Client: The target is a minor capsid protein from Bacillota, and the sequence I have, possibly one domain of it, is: MMTLKDVKDWLKTQVSADAWKIGTYDVSKDKTVCVRNLTSNRSMLAIGGLQNTTTAVKGISIVVHWNKNPDETERVAQSIHALFYGKQPVIGDYRAIKCDMRSDEPISVGMDASGIYEYVIEIWLTYERKE
The starting design is an antibody Fv, a VH paired with a VL: VH: DVQLQESGPSLVKPSQTLSLTCSVTGDLDEDDVWSWIRKFPGNRLEYMGYVTLSGLAGYNPSLKSRISITRDTSKNQYYLDLNSVTTEDTATYYCANLDRGYWGQGTLVTVSA VL: DIVLTQSPATLSVTPGNSVSLSCRASQSVVVFLHWYQQKSHESPRLLIKAVKTLMSGIPSRFSGSGSGTDFTLSINSVETEDFGMYFCQQSLGGNWTFGGGTKLEIK

The predicted pose of the binder on its target:
């Protein structure tokens, strides 16, 4: 099964940041990308049930915690969103069949207590093991 | 900090495989990405590809049919294999962690009959 | 491929003067543009990460600016140790590329 670490490792080869995290991150640090599981309950079953499925679905949330420049933060978030939107990336041992984006653009969650802007990108990856 | 050391032959014959080893020591991170870069005569740099600790690799499309980058995590070694070399592959080869700014000293490889 | 075009190819300068080196990308790299220095017989040295972040130990006379497709490395009051090659490098997507370089030499 694809893990958050697989996604983080792949993202680190696609864009640059100063910190790469899973789950939690240091809000005092600029240019941080954090990968999380989605909290929503979305069906992961394909037609025919899990035992008859060659595919699986992973829900992920990517937090872009960048800097005090809102325009730069948005453009970085857009570049990460574009890695998935309409794409079929190969992530570790897995091939994405489709990426279902929650939104056509990154979702602003404003500025945190440290004055650093954040965007969130939510994705449901339908994937299979690469052969 | 991190130290990188390239090793391998300095002379390779055309049509053979160029094999290089990058040995890394120091303060390593599981998220590190290890890259191979070469510098041709005339100062042109070419990014060749990368490998992660988990074994994810990516290659420059111009080299994709000839290149393999692998690792041995027990030895902290990263390997470059470049098949079917020609004299045009003569270059100084570097291993690097580009994100953190660490480079090996480089090794000159000459491809000559 | 994202092509990085550096200009000029060679820049002659008297120490004490200021210079600007250009890097132009064939398509937007957002802020994923980095600058390297390479002196004769040395490995490349990362000067500036992500357009403008000066690496530890790099003199403050170095600075970077730009976004998208047009980027500039500036050296305020060039010193004799600054002569050598300068490369830009982009890290957007999986196919990373270097610019052709600018040679900074004494006038």
């Amino acid at each position: 099964m694809m893990t958050l670490k697989d996604v983080k490792d792949w993202l680190k080869t696609q864009v640059s940041a100063d910190a790469w995290k899973i789950g939690t991150y240091d809000v005092s640090k600029d240019k941080t990308v954090c990968v999380r599981n989605l909290t929503s309950n979305r069906s992961m079953l394909a037609i025919g049930g899990l035992q008859n499925t060659t595919t699986a679905v992973k829900g992920i949330s990517i937090v872009v915690h960048w800097n005090k420049n809102p325009d730069e933060t948005e453009r970085v978030a857009q570049s990460i969103h574009a890695l998935f939107y309409g794409k079929q990336p190969v992530i570790g041992d897995y091939r994405a069949i489709k990426c279902d984006m929650r939104s056509d653009e990154p979702i602003s969650v404003g500025m945190d207590a440290s004055g650093i802007y954040e965007y969130v990108i939510e994705i449901w990856l339908t994937y299979e093991r690469k052969e | 900090d991190v130290q990188l050391q390239e090793s391998g032959p300095s002379l390779v014959k055309p049509s053979q495989t160029l094999s290089l080893t990058c040995s890394v020591t120091g303060d390593l991170d599981e998220d590190d990405v290890w890259s191979w870069i070469r510098k041709f005569p005339g100062n042109r740099l070419e990014y060749m590809g990368y490998v992660t600790l988990s074994g994810l690799a990516g290659y420059n499309p111009s080299l994709k049919s000839r290149i393999s980058i692998t690792r041995d995590t027990s030895k902290n070694q990263y390997y470059l294999d470049l098949n079917s070399v020609t004299t045009e592959d003569t270059a100084t080869y570097y291993c690097a962690n580009l994100d953190r700014g660490y480079w090996g000293q480089g090794t000159l490889v000459t491809v000559s009959a | 491929d994202i092509v990085l075009t550096q200009s000029p190819a060679t820049l002659s300068v008297t120490p004490g003067n200021s210079v600007s080196l250009s890097c132009r990308a064939s398509q937007s790299v957002v802020v994923f543009l980095h600058w390297y220095q390479q002196k004769s017989h040395e490995s490349p040295r990362l000067l500036i990460k992500a357009v403008k972040t000066l690496m530890s130990g790099i003199p403050s006379r170095f600075s970077g600016s730009g976004s998208g497709t047009d980027f500039t490395l500036s050296i305020n009051s060039v010193e004799t140790e600054d002569f050598g090659m300068y490369f830009c490098q982009q890290s957007l997507g999986g196919n990373w590329t270097f610019g052709g370089g600018t040679k900074l030499e004494i006038k």
Residues are numbered sequentially along each chain. Structures and binding effects alike are computed, read from a structure prediction model's view of the interface, and none is measured.

Client: Trial 1 makes one edit to the starting design, VH Tyr50Ile. What does it do?

Consultant: VH Tyr50, in CDR-H2, packs against target Thr13 and hydrogen-bonds to it. With isoleucine there, computed binding goes up, so this becomes the best design so far. Ile50 keeps the packing on Thr13 but gives up the hydrogen bond. Elsewhere, VH Asp31 adds a salt bridge to target Lys12 and VL Phe32 reaches target Trp66, while VL Trp96 loses its contacts with Thr13. The gain may come from those shifts as much as from the smaller, greasier side chain.

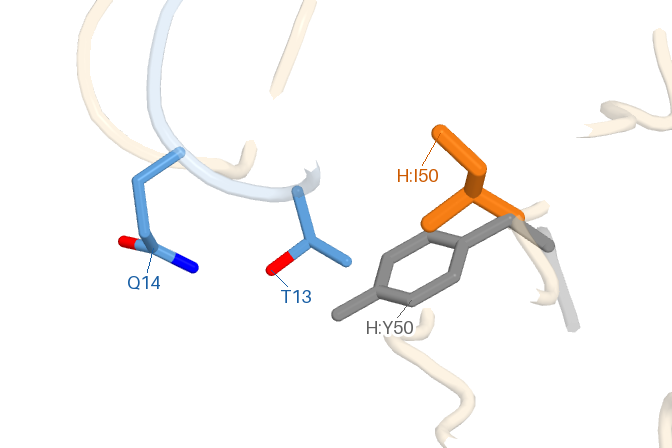
VH Tyr50Ile near target Thr13 and Gln14, with the old side chain in gray, the new one in orange and the target's residues in blue. Throughout, dashed lines are the polar contacts of just the one model drawn; the text goes by what most predictions agree on, which may be fewer bonds.

Client: Trial 2 takes that design and makes the edit VL Leu92Ala. How does it fare?

Consultant: VL Leu92 is in CDR-L3, in light contact with target Gln14, Val15 and Ser79. The edit is computed to be unfavorable, and the best design so far keeps its leucine. Ala92 stays near Gln14 only. VL Trp96 gains a hydrogen bond to the backbone of Gln14, which evidently doesn't compensate. The likely reason is size: alanine is too short to cover the same surface.

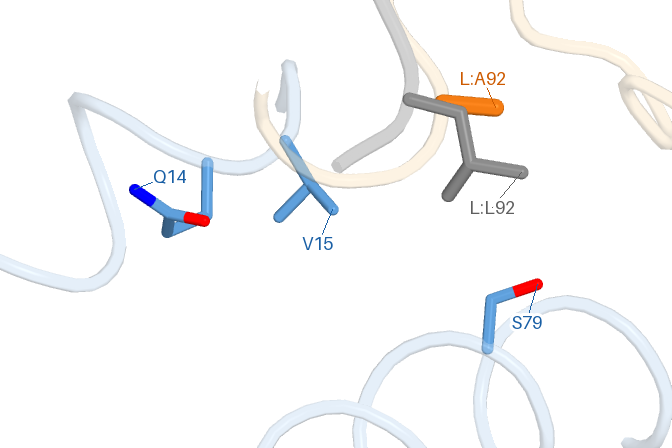
VL Leu92Ala near target Gln14, Val15 and Ser79.

Client: Trial 3 stays in CDR-L3 with VL Ser91Gln. What changes?

Consultant: VL Ser91 hydrogen-bonds to target Ser16. With glutamine, computed binding is about the same, so the edit isn't carried forward. Gln91 packs against Ser16 instead of hydrogen-bonding to it, and VL Trp96 picks up contacts with target Thr13 and Gln14. Perhaps the lost hydrogen bond and the added packing roughly cancel.

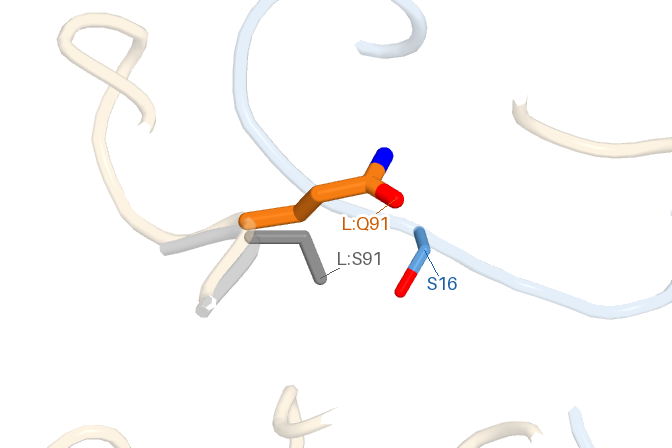
VL Ser91Gln near target Ser16.

Client: Trial 4 is VL Phe32Ala, in CDR-L1. What is at stake there?

Consultant: VL Phe32 packs against target Val15, Ser16, Trp66 and Val76, a largely hydrophobic patch. Without the ring, predicted affinity is far lower, and phenylalanine stays. The model no longer places the binder with confidence, so there are no new contacts to read. The simplest inference is that this patch needs a large side chain to fill it, and alanine leaves it empty.

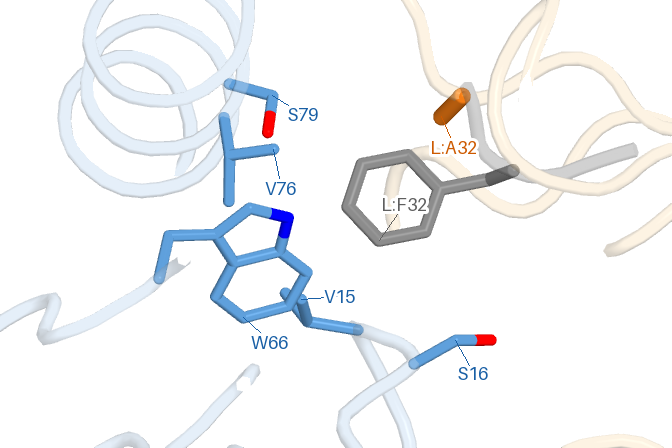
VL Phe32Ala near target Val15, Ser16, Trp66, Val76 and Ser79.

Client: Trial 5 makes the edit VH Glu30Asp in CDR-H1. Does the shorter acid matter?

Consultant: In the best design so far, VH Glu30 sits only loosely near target Lys12. Computed binding holds level with aspartate, and the edit is set aside. Asp30 is just as loosely placed near Lys12. Both side chains are acidic and neither makes a firm contact, which probably explains why so little changes.

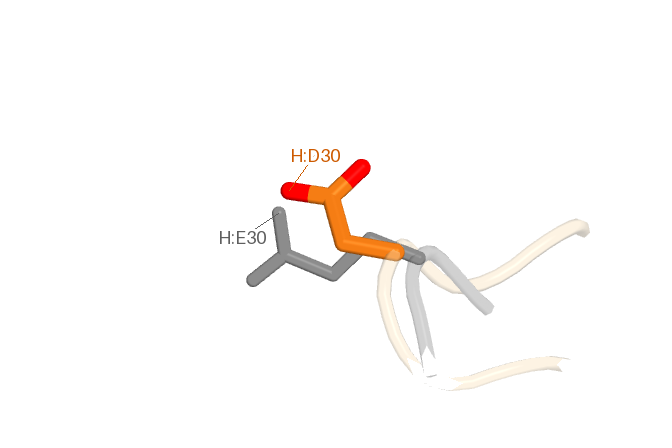
VH Glu30Asp, with no target residue close enough to be drawn.

Client: Trial 6 tries VL Gly93Asn in CDR-L3. What does the glycine do?

Consultant: VL Gly93 pairs with target Gln14 through a hydrogen bond between the two backbones. Asparagine is computed to be unfavorable here, so glycine remains. Yet Asn93 keeps that same backbone pairing, and no other contact changes. The contacts therefore don't explain the drop.

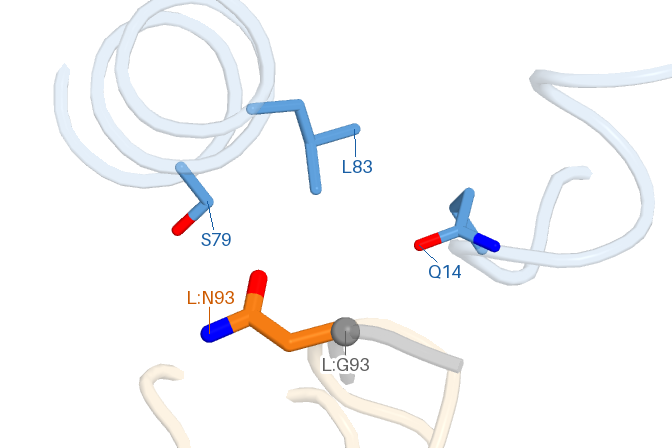
VL Gly93Asn near target Gln14, Ser79 and Leu83.

Client: Trial 7 combines three edits: VH Asp31Ala, VH Ser54Lys and VL Leu92Ile. What do the old residues do?

Consultant: VH Asp31 forms salt bridges with target Lys8 and Lys12 and also hydrogen-bonds to Lys12 through its backbone. VH Ser54 hydrogen-bonds to target Asp9, and VL Leu92 lightly touches Gln14, Val15 and Ser79. Together the edits send computed binding down sharply, and none is kept. The model has no trustworthy placement for the result. Losing the negative charge that faces two lysines is a plausible contributor, but the trial can't separate it from the other two edits.

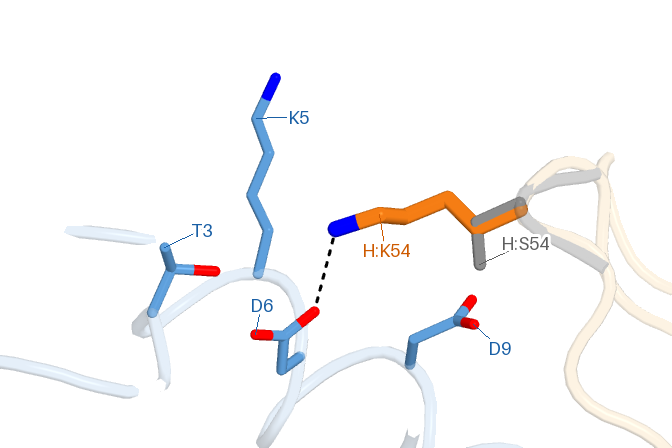
VH Ser54Lys near target Thr3, Lys5, Asp6 and Asp9.

Client: Trial 8 swaps one aromatic for another, VL Trp96Tyr. Is that a close match?

Consultant: VL Trp96, in CDR-L3, lies in light contact with target Lys12, Thr13, Gln14 and Val15. Predicted affinity is lower with tyrosine, and tryptophan stays in the best design so far. Tyr96 lies near the same four residues plus Ser16, again only lightly. The list of neighbors offers no clear cause; tryptophan's larger surface may matter.

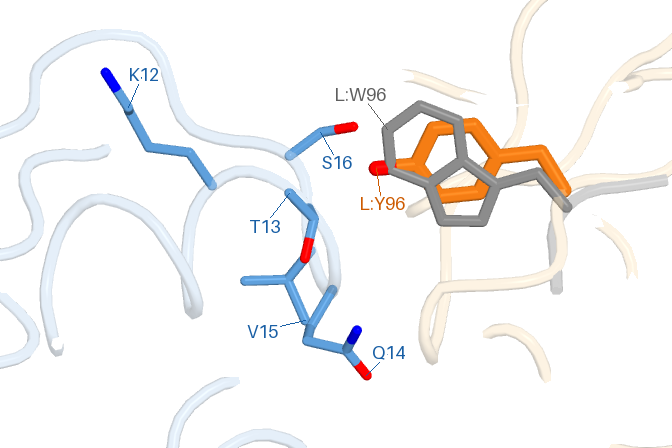
VL Trp96Tyr near target Lys12, Thr13, Gln14, Val15 and Ser16.

Client: Trial 9 makes three VL edits at once: Val31His, Lys49Asn and Gly94Tyr. What are they replacing?

Consultant: VL Val31 packs against target Glu72, VL Lys49 forms a salt bridge with target Asp18, and VL Gly94 pairs backbone to backbone with Gln14. The combination is computed to be strongly unfavorable and is dropped. No reliable pose comes back, so the new side chains can't be assigned contacts. Asparagine can't replace lysine's positive charge beside Asp18, which may hurt, but the blame can't be divided among the three.

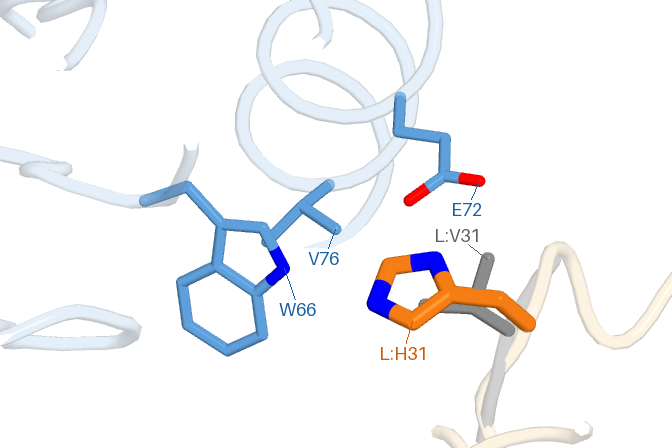
VL Val31His near target Trp66, Glu72 and Val76, with the variant laid onto the earlier design's pose.

Client: Trial 10 is a single edit in CDR-H3, VH Asp99Asn. What does removing the charge do?

Consultant: VH Asp99 sits near target Ser16 and Ala17 without a firm contact. With asparagine, computed binding goes up, and this is now the best design so far, carrying VH Ile50 and Asn99. Asn99 hydrogen-bonds to the backbone of Ala17. VL Leu92 also packs against Ser79, while VL Gly94 keeps only one backbone hydrogen bond to Gln14. The likely benefit is that a neutral, polar side chain suits this spot better than a charged one.

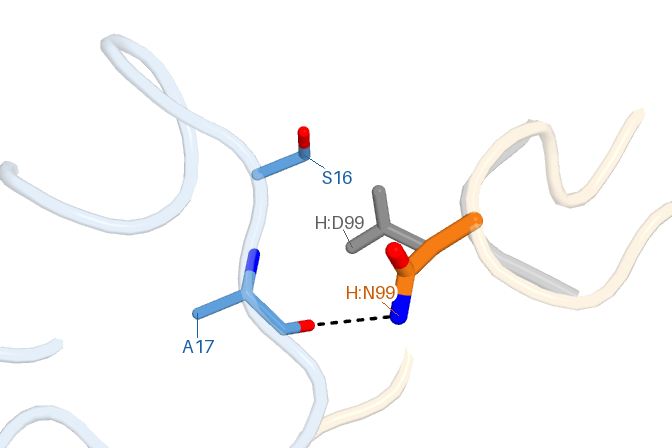
VH Asp99Asn near target Ser16 and Ala17.

Client: Trial 11 builds on that with VH Leu56Arg, VL Val30Tyr and VL Gly94Val. What do those positions touch?

Consultant: VH Leu56, in CDR-H2, packs against target Asp9, Trp10 and Gly92. VL Val30 packs on target Arg75, and VL Gly94 hydrogen-bonds to Gln14 through its backbone. Predicted affinity falls a long way with all three edits, so none is carried forward. The pose can't be trusted, which leaves no contacts to compare and no way to tell which edit does the damage.

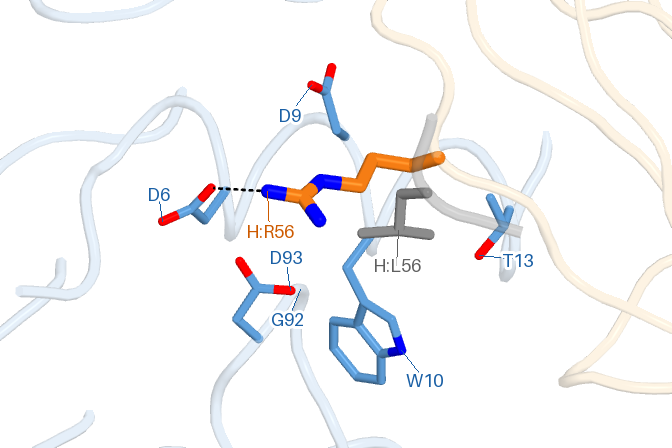
VH Leu56Arg near target Asp6, Asp9, Trp10, Thr13, Gly92 and Asp93.

Client: Trial 12 puts a long, charged side chain in CDR-H1: VH Val33Arg. Is there room for it?

Consultant: VH Val33 packs against target Lys12. The arginine is computed to be highly unfavorable, and valine stays. Arg33 still packs on Lys12 and even adds a hydrogen bond to its backbone. Around it, though, VH Thr52 loses Asp9, VH Leu56 loses Gly92 and VL Leu92 loses Ser79. A bulky positive charge beside a lysine probably costs more than one hydrogen bond returns.

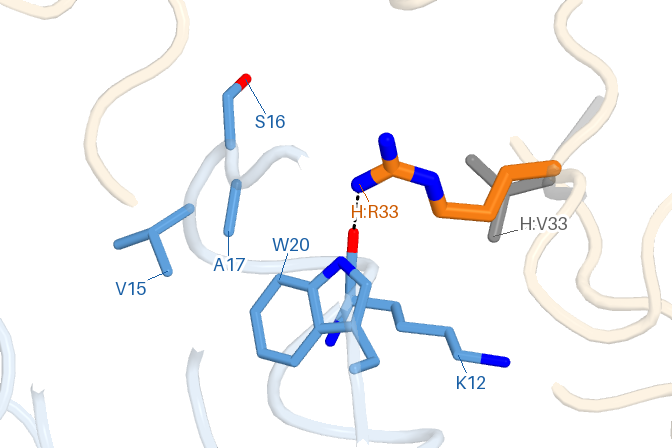
VH Val33Arg near target Lys12, Val15, Ser16, Ala17 and Trp20.

Client: Trial 13 returns to CDR-H2 with VH Leu56His alone. What happens?

Consultant: VH Leu56 packs on target Asp9, Trp10 and Gly92. Computed binding barely moves with histidine, so leucine stays. His56 packs on Asp6, Asp9 and Gly92 but leaves Trp10. VH Asp31 loses its packing on target Trp20 and comes close to the like-charged Asp9, and VL Leu92 leaves Ser79. New contacts with the two acids may offset what is lost.

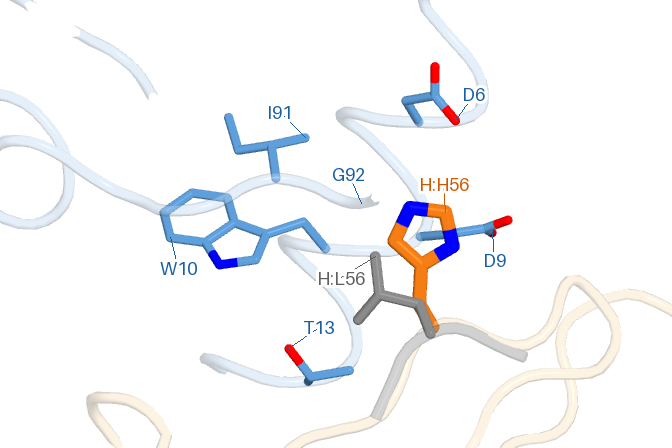
VH Leu56His near target Asp6, Asp9, Trp10, Thr13, Ile91 and Gly92.

Client: Trial 14 makes three edits: VH Ala57Thr, VL Phe32Trp and VL Leu92Tyr. What do the old residues contribute?

Consultant: VH Ala57 has no steady contact with the target. VL Phe32 packs on target Val15, Trp66 and Val76, and VL Leu92 packs on Ser79. The set is computed to be favorable, and all three edits enter the best design so far. Trp32 packs on Val15, Ser16, Trp66 and Val76 and hydrogen-bonds to Ser79. Tyr92 packs on Val15, Ser79 and Leu83 and hydrogen-bonds to the backbone of Ser79. Thr57 still touches nothing steadily. The larger aromatics plausibly cover more of the surface, though the trial doesn't isolate any one edit.

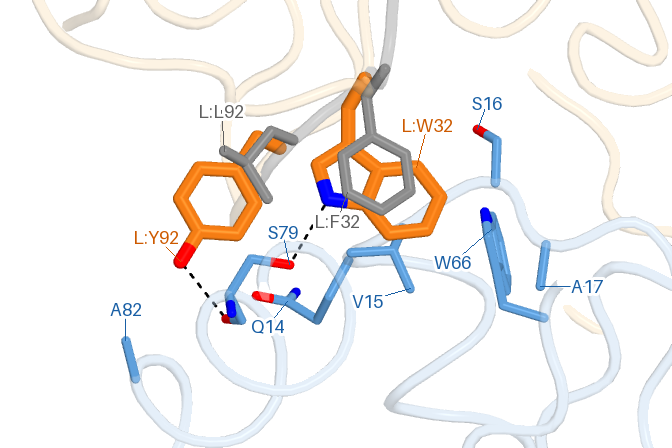
VL Phe32Trp and VL Leu92Tyr near target Gln14, Val15, Ser16, Ala17, Trp66, Ser79 and Ala82.

Client: Trial 15 adds VH Leu56Val, VL Thr53Ser and VL Gly93Phe to that design. What do they do?

Consultant: VH Leu56 packs on target Asp9, Trp10 and Gly92, VL Thr53 hydrogen-bonds to target Lys31, and VL Gly93 pairs with the backbone of Gln14. Computed binding drops heavily, and the edits are left out. Val56 keeps only Asp9, Ser53 keeps its hydrogen bond, and Phe93 keeps the backbone pairing while packing on Leu83. VL Tyr92 loses Leu83, and VL Gly94 loses its hydrogen bond to Gln14. The shorter valine and the bulky phenylalanine are both suspects, but neither is tested alone.

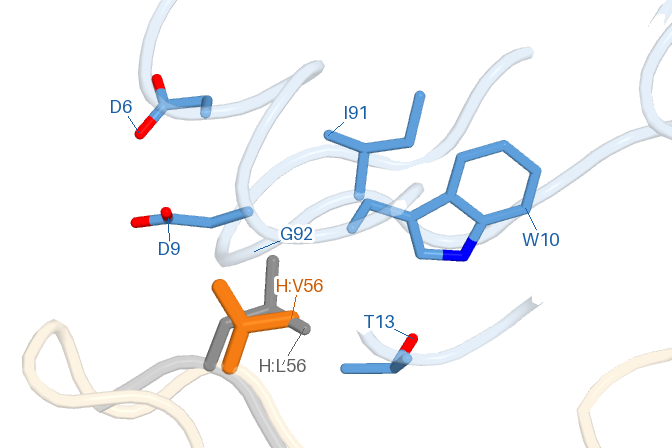
VH Leu56Val near target Asp6, Asp9, Trp10, Thr13, Ile91 and Gly92.

Client: Trial 16 tries VH Leu56Gln, VL Ser91Asp and VL Trp96Tyr together. How does that compare?

Consultant: VH Leu56 has the same three neighbors as before, VL Ser91 hydrogen-bonds to target Ser16, and VL Trp96 packs on Thr13 and Gln14 and hydrogen-bonds to the backbone of Thr13. Predicted affinity is much lower, so the edits are rejected. Gln56 keeps its packing and adds hydrogen bonds to the backbones of Asp6 and Gly92, and Asp91 still reaches Ser16. Tyr96 loses Gln14, and VL Trp32 loses Trp66. Trp96Tyr is also unfavorable alone in an earlier background, so it may contribute, but the size of this fall isn't explained.

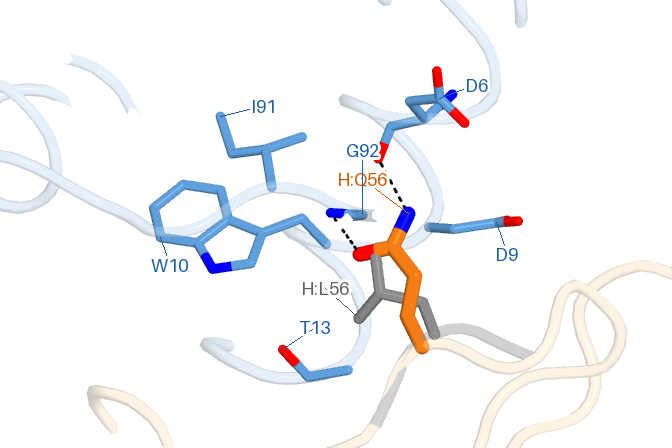
VH Leu56Gln near target Asp6, Asp9, Trp10, Thr13, Ile91 and Gly92.

Client: Which design stands at the end?

Consultant: The one from trial 14, with VH Tyr50Ile, Ala57Thr and Asp99Asn and VL Phe32Trp and Leu92Tyr. Its predicted affinity is far higher than the starting design's. Its sequence is: VH: DVQLQESGPSLVKPSQTLSLTCSVTGDLDEDDVWSWIRKFPGNRLEYMGIVTLSGLTGYNPSLKSRISITRDTSKNQYYLDLNSVTTEDTATYYCANLNRGYWGQGTLVTVSA VL: DIVLTQSPATLSVTPGNSVSLSCRASQSVVVWLHWYQQKSHESPRLLIKAVKTLMSGIPSRFSGSGSGTDFTLSINSVETEDFGMYFCQQSYGGNWTFGGGTKLEIK

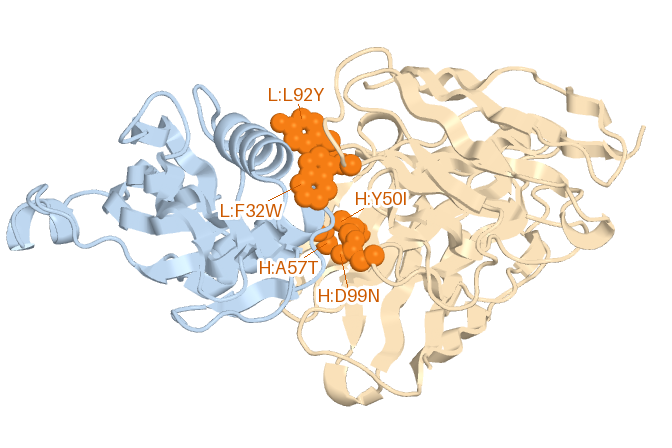
The whole final complex, with the target in pale blue, the binder in pale orange and the side chains that differ from the start as orange spheres.

Client: So what does this target want from a binder?

Consultant: The predictions favor a large aromatic at VL 32, against target Val15, Trp66 and Val76. Phenylalanine serves, alanine fails badly, and tryptophan is in the best design. VL 92 also favors size: alanine is worse than leucine, and tyrosine arrives with the winning set. VL 96 favors tryptophan over tyrosine.

On the VH side, isoleucine is favored over tyrosine at 50, by Thr13, and neutral asparagine over aspartate at 99, by Ser16 and Ala17. Position 33, against Lys12, favors a compact, uncharged valine and not arginine.

Charge should complement the target. VH Asp31 faces Lys8 and Lys12, VL Lys49 faces Asp18, and VL Lys52 faces Glu72. Keeping these is sensible, though 31 and 49 change only within failed combinations and 52 is never varied.

VL Gly93 is best left alone, since asparagine alone is unfavorable there. Replacements at VL Gly94 appear only in failed combinations, so caution there is provisional. VH 56 accepts leucine or histidine about equally, while arginine, valine and glutamine are seen only in losing groups. VH 30 tolerates either acid, and VL 91 takes serine or glutamine.